The binder covers a surface formed by helices and adjoining loops of an anti-sigma factor antagonist from Sporosarcina.

Target sequence: MAKIEIIDNGILIATLRGELDNHKANQIRSDISASIFTGQVRAVIWDLEGLGFMDSAGIGLILGRMRDLSPVGGETLILNPSATMNKIFGFSGLGENIRYCTIEEAIGEIGGVVHEQ

The starting design is a 66-residue minibinder: RELTPEQIVKQLNYAYEDGYEEGAKLVLKVRIKQDPEKLKKVVESLSPEVRKYVEEILKLPEFKNQ

Modelled complex:
């Protein structure tokens, strides 16, 4: 299962569960890229809690969207990967993007509304 | 927020590399906003291969001013 949701402040939440077939991966890739290219999205949060496995196509999905965000200075966070997936992301250069937190905390890190002053 | 011509060129390069024609169309429609000066600067900065690709897209009916 895979779905995307765009919230206020241009943050897209991509929720990945179970297995991601190639057709669904290409659809999500296109939808996210379109949202970045139009300026609707400036940051992507990948919600991976409960995702057991991701192959190289899934890694490429994340890396390609990080590339799409680069011209606009956009941020990528990867939430709550399994220990196995954490290692894979480290080998792919994504270790600094990993967070173990709630979606709300991730939104706050990117610069959503934070009530501090 | 408006992107610079250089940032727009990067988006077009990425769409070209991916074979993502619909993405290239979206960049042209949204980021140029019918600004002839910006379009000229962007096209002049593209590599010959990507420029040819973009110029074919601009010939499509949806990109004509009339």

All structures and outcomes here are computed by prediction, and none is measured in an assay. Each mutant is built on and compared with the parent, the best design so far, which changes only where stated. Edited residues always belong to the binder.

The first mutant, R1Q+Q7A, alters the N-terminal loop and helix 1. The starting design cannot be placed reliably on the target, so the old contacts are unknown. Relative to the start, the mutant is predicted to bind better, and it becomes the parent. Q1 grazes target R42 and A7 grazes target P71, contacts too faint to explain the gain.

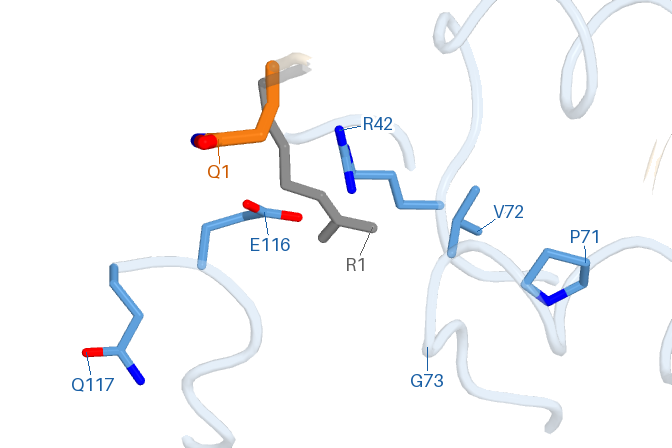
R1Q near target R42, P71 and V72, with the old side chain gray, the new one orange and target residues blue. Only one of the repeated predictions is pictured each time, with dashes for its possible hydrogen bonds; the text goes by what most predictions agree on, which may be fewer bonds.

Y20K replaces a tyrosine in the loop between helices 1 and 2 that hydrogen-bonds to the backbone of target S30 and lies against S33 and F37. The edit is computed to hurt binding severely. No reliable pose remains, suggesting that this parent depends on the ring's contacts.

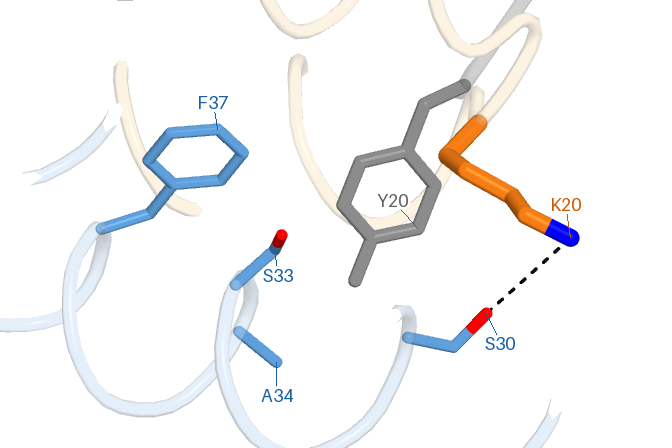
Y20K beside target S30, S33, A34 and F37.

Y14L+D18N+R31F changes three interface residues. In helix 1, Y14 rests on target R67 and P71, while D18 forms salt bridges with target R65 and R67, close to the like-charged D68. In helix 2, R31 hydrogen-bonds to the backbone of target I36 and F37. In silico, affinity declines sharply. The binder's placement becomes uncertain, and no single edit can be blamed.

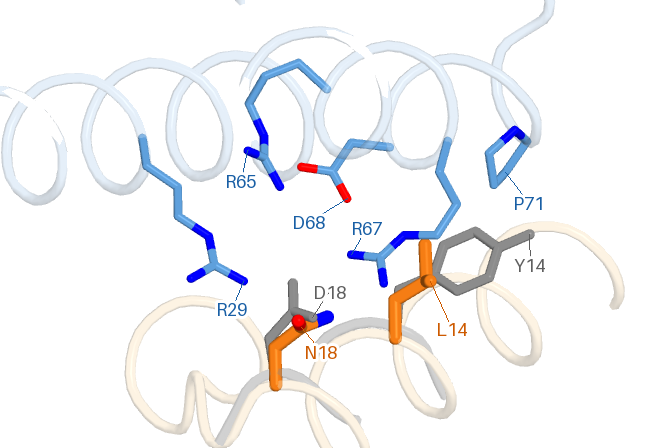
Y14L+D18N overlaid on the parent's pose, near target R65, R67, D68 and P71.

R31V alone changes the arginine that bonds to the target backbone at I36 and F37. The binder bearing it is expected to stick far less well. It has no dependable pose, plausibly because valine's short side chain cannot donate hydrogen bonds.

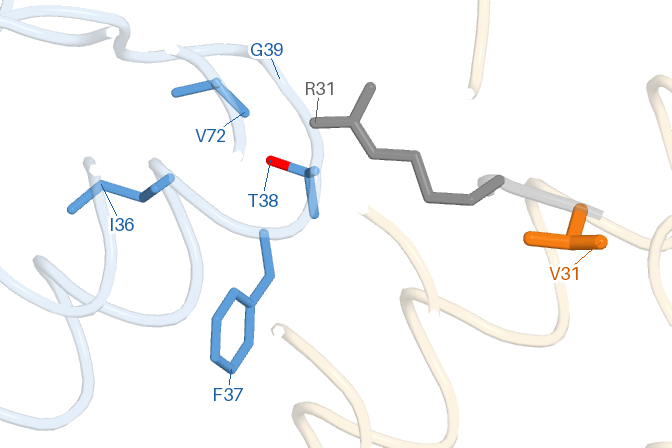
R31V overlaid on the parent's pose, near target I36, F37 and T38.

Q11M changes a helix 1 glutamine lying against target F37 and P71. Compared with the parent, it produces much tighter predicted binding and is carried forward. Methionine touches the same residues, so the gain probably comes from replacing a polar amide with a flexible, nonpolar chain between two hydrophobic rings.

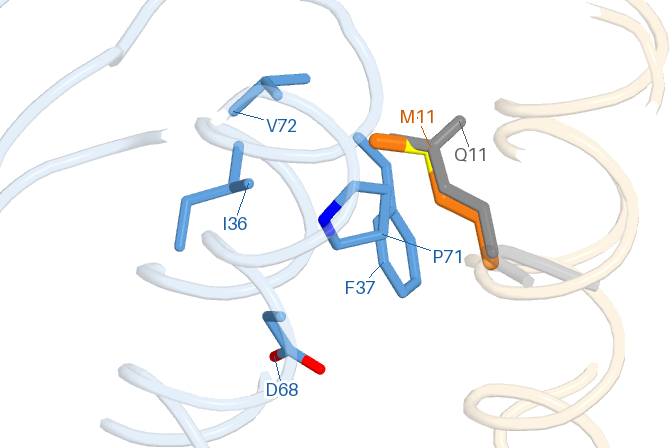
Q11M with target I36, F37 and P71.

G23D adds a side chain to helix 2, where glycine just brushes target F37. The mutant is modelled as a far worse binder. No convincing complex emerges, perhaps because a carboxylate is costly to bury in a tight space beside an aromatic ring.

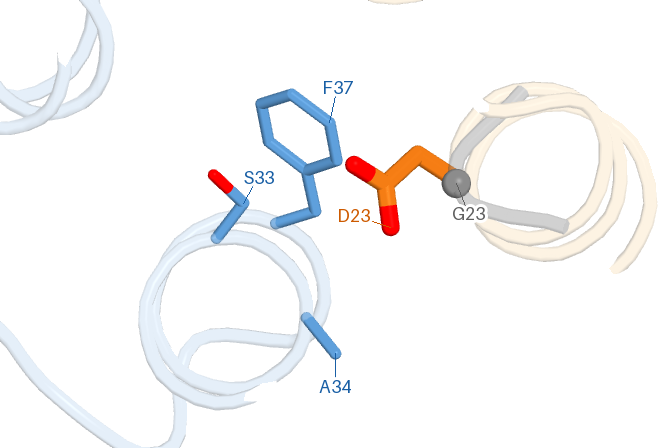
G23D overlaid on the parent's pose, near target S33, A34 and F37.

A7Q+Y20K+V27F restores glutamine at position 7, where alanine grazes target P71. It also replaces Y20, which touches target S30, S33 and F37, and helix 2's V27, which touches F37. Relative to the parent, it is predicted to bind better and takes its place. Q7 meets target V72 and bonds to its backbone, and F27 lies against target F37. K20 touches F37 and forms a salt bridge with target D68, though near the like-charged R65.

The interface also shifts: binder Y14 gains contact with target F37 and hydrogen bonds to D68, while binder E17 and D18 lose their salt bridges to target R67. No edit can be credited alone. Y20K fared badly earlier, so its effect seems to depend on its neighbors, now including M11 and F27.

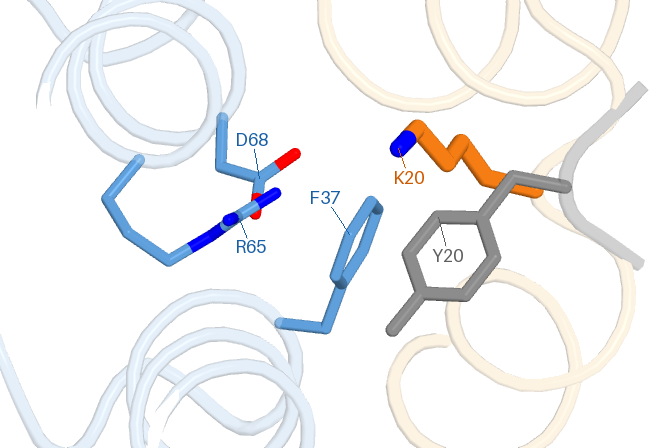
Y20K with target F37, R65 and D68, the old binder overlaid on the new pose.

L26I changes a helix 2 leucine that touches target A34. The edit is computed to help binding and is kept. Isoleucine reaches target F37 and T38 as well as A34, suggesting that its branching nearer the backbone fits this face of the target helix more closely.

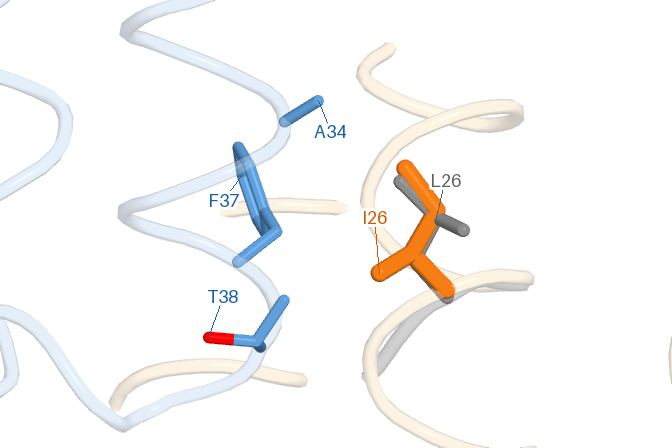
L26I against target A34, F37 and T38.

E2D+G23H+V30L alters E2, a loop residue skimming target R42, along with G23 beside target F37 and helix 2's V30 on target T38. In silico, affinity declines. D2 and L30 keep the old contacts, and H23 settles against target S33 and F37. Added bulk on helix 2 may hinder seating, but the contacts show no clear cause.

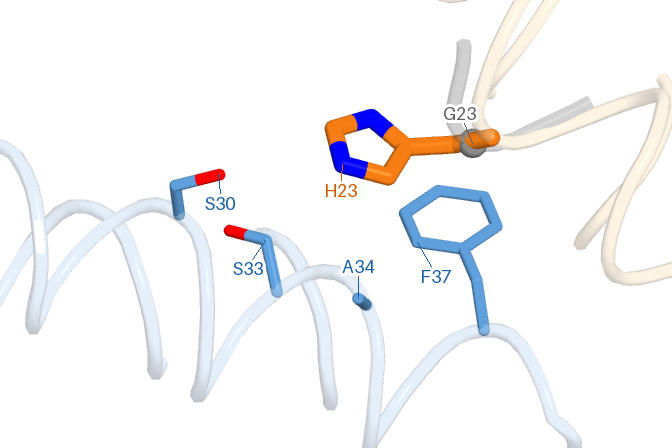
G23H near target S33, A34 and F37.

E2L+M11R replaces the glutamate skimming target R42 and the methionine against target F37 and P71. This binder is expected to stick far less well. Its pose is unresolved; a charge at the hydrophobic position 11 is the likelier cause, although E2L is not tested separately.

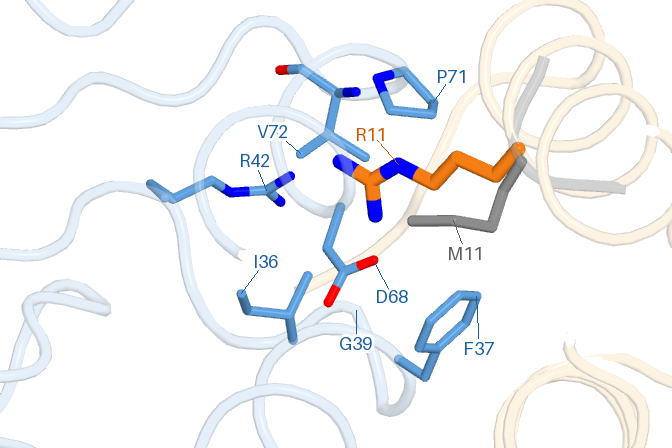
M11R overlaid on the parent's pose, near target F37, P71 and V72.

F27Y adds a hydroxyl to the ring touching target F37. It produces much looser predicted binding than the parent. Tyrosine still meets F37, but binder Q7 loses target V72 and binder R31 loses its backbone hydrogen bond, which in this parent goes to target T38. The hydroxyl may lack room and nudge the binder out of position.

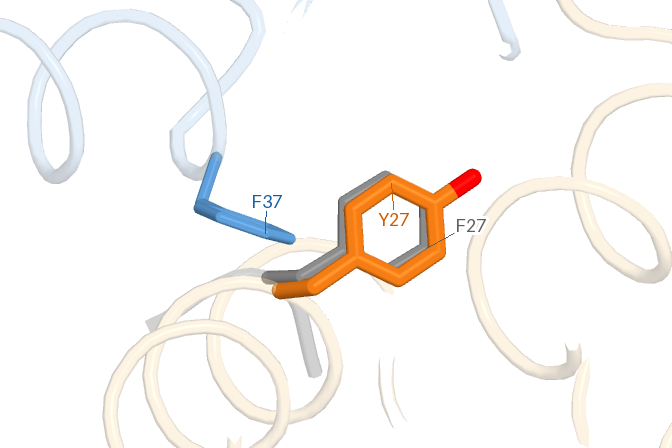
F27Y beside target F37.

M11W enlarges the side chain against target F37 and P71. The mutant is modelled as a much poorer binder. Tryptophan keeps both contacts and adds target I36 and V72, yet binder Q7 loses V72. The rigid ring probably overfills a space that suits methionine, so touching more residues need not mean fitting better.

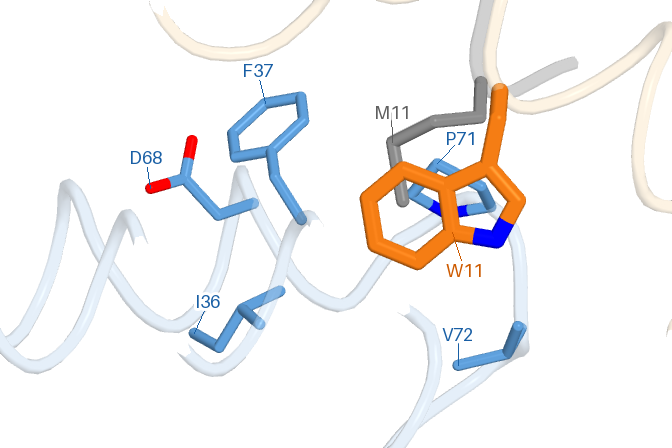
M11W among target I36, F37, P71 and V72.

Q7E+K20R+A24V changes Q7 on target V72, K20 at target F37 and D68, and helix 2's A24, which skims F37. Relative to the parent, it is predicted to bind far worse. E7 gains a salt bridge with target R42. R20 keeps the bridge to D68 and bonds to target S33, but leaves F37, and V24 makes no lasting contact. The new polar bonds may not repay the lost packing around F37, though the edits cannot be separated.

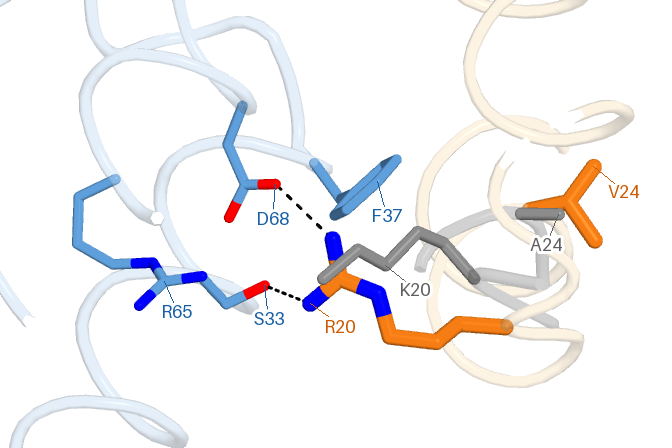
K20R+A24V near target S33, F37, R65 and D68.

Q1N+Y14I replaces Q1, which grazes target R42, and Y14, which touches target F37, R67, D68 and P71 and hydrogen-bonds to D68. The pair is computed to hurt binding badly. N1 has no stable contact, and I14 retains only R67 and P71. Binder A15 moves against target F37, and binder E17 and D18 engage target R67, but these probably cannot replace tyrosine's ring and hydroxyl.

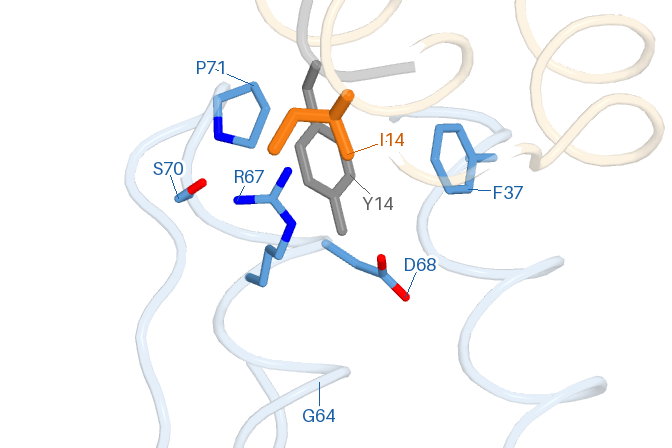
Y14I with target F37, R67, D68 and P71.

Y14D+V30A+R31L changes the same tyrosine, the valine on target T38 and the arginine bonded to T38's backbone. In silico, affinity falls steeply. The binder cannot be placed with confidence. Each edit could contribute, since packing and hydrogen bonds are removed and D14 would bring a negative charge near target D68.

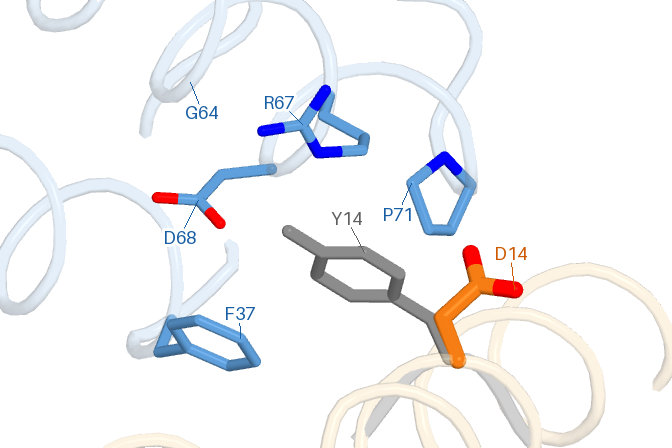
Y14D overlaid on the parent's pose, near target F37, R67, D68 and P71.

G23F+V30S changes the glycine beside target F37 and the valine on target T38. The binder bearing both is expected to stick less well. F23 spreads over target S33, A34 and F37, while S30 of the binder still touches T38 and bonds to its backbone. Crowding at position 23 or lost nonpolar surface at position 30 could outweigh these additions.

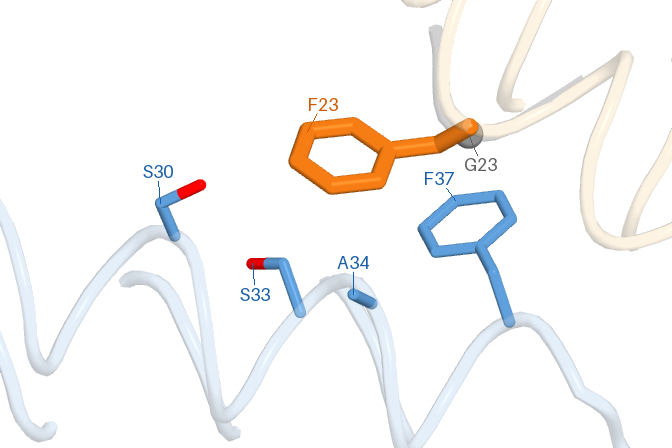
G23F against target S33, A34 and F37.

M11K+Y14F+F27V changes three residues that all touch target F37, with M11 and Y14 also on target P71 and Y14 bonded to target D68. The combination produces far looser predicted binding. No trustworthy pose is found. A buried charge, a missing hydroxyl and a smaller side chain at position 27 are all plausible causes.

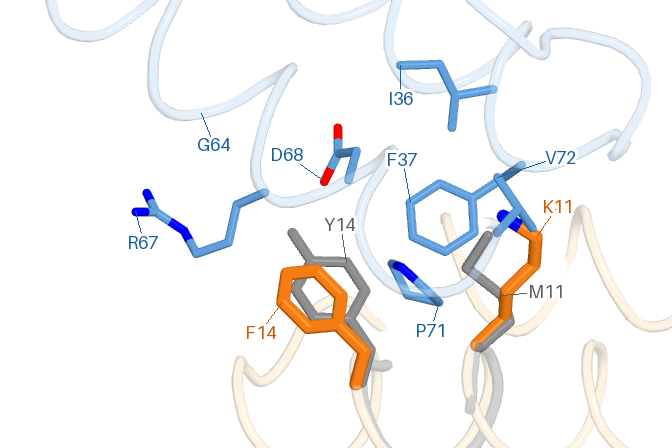
M11K+Y14F overlaid on the parent's pose, near target F37, D68 and P71.

A15G removes a helix 1 methyl group that lightly touches target F37. The mutant is modelled as a far worse binder. Glycine makes no lasting contact, and binder Q7 loses target V72. The drop is large for so small a contact, and may reflect glycine's tendency to loosen helices.

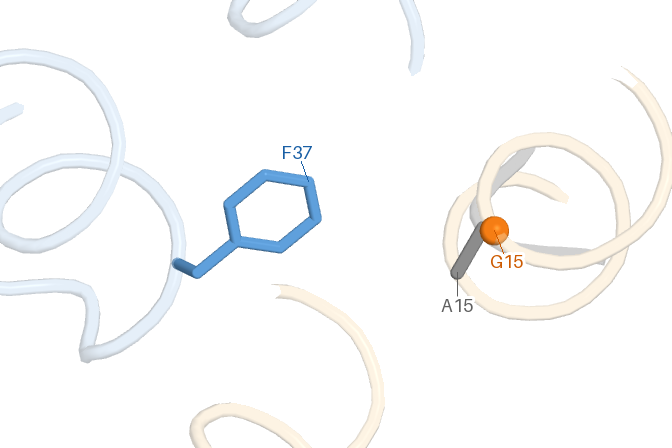
A15G near target F37.

V30R replaces the valine resting on target T38. Relative to the parent, it is predicted to bind much worse. Arginine only brushes target T38 and Q40, suggesting that a long, charged chain cannot reproduce valine's compact fit.

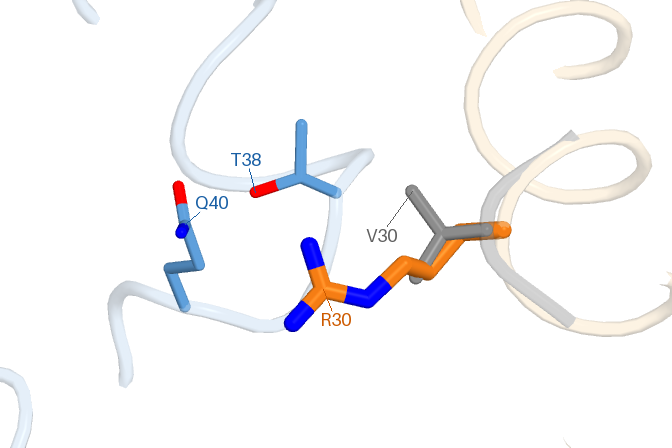
V30R near target T38 and Q40.

The best design overall is the parent established by L26I. It differs from the start by R1Q+Q11M+Y20K+L26I+V27F, has a confidently modelled interface and is predicted to bind far better.

Final sequence: QELTPEQIVKMLNYAYEDGKEEGAKIFLKVRIKQDPEKLKKVVESLSPEVRKYVEEILKLPEFKNQ

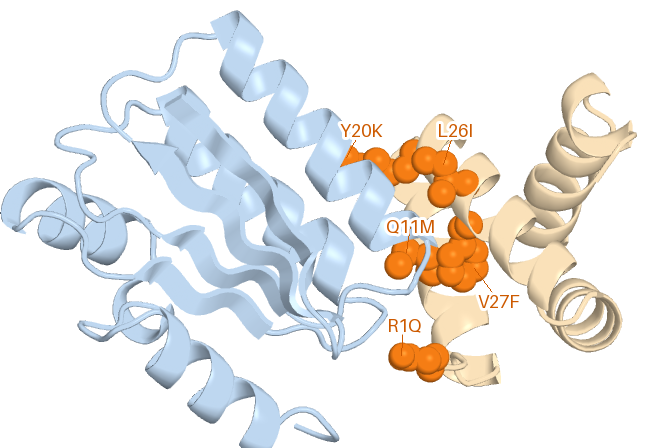
The final complex, with the target pale blue, the binder pale orange and side chains that differ from the start as orange spheres.

The predictions favor a binder that encloses target F37 with closely fitted side chains from positions 11, 14, 20, 26 and 27. Position 11 suits flexible, nonpolar methionine, position 26 isoleucine, and position 27 phenylalanine rather than tyrosine. Tyrosine appears to suit position 14, spanning target F37 and P71 while hydrogen-bonding to D68, although it is only ever replaced alongside other edits.

Around this core, binder Q7 and K10 cover target V72 and P71, and a compact V30 rests on target T38. The favored polar partners are a long hydrogen-bond donor, R31, for the backbone of target T38, binder D18 for target R67 (a salt bridge present again in the final model), and binder K20 for target D68, provided the surrounding packing supports it.

The predictions argue against charge or excess bulk at position 11, glycine at 15, aspartate and possibly large rings at 23, arginine at 30, and a short nonpolar residue at 31. On this surface, extra contacts appear to help only when they leave the fit around target F37 undisturbed.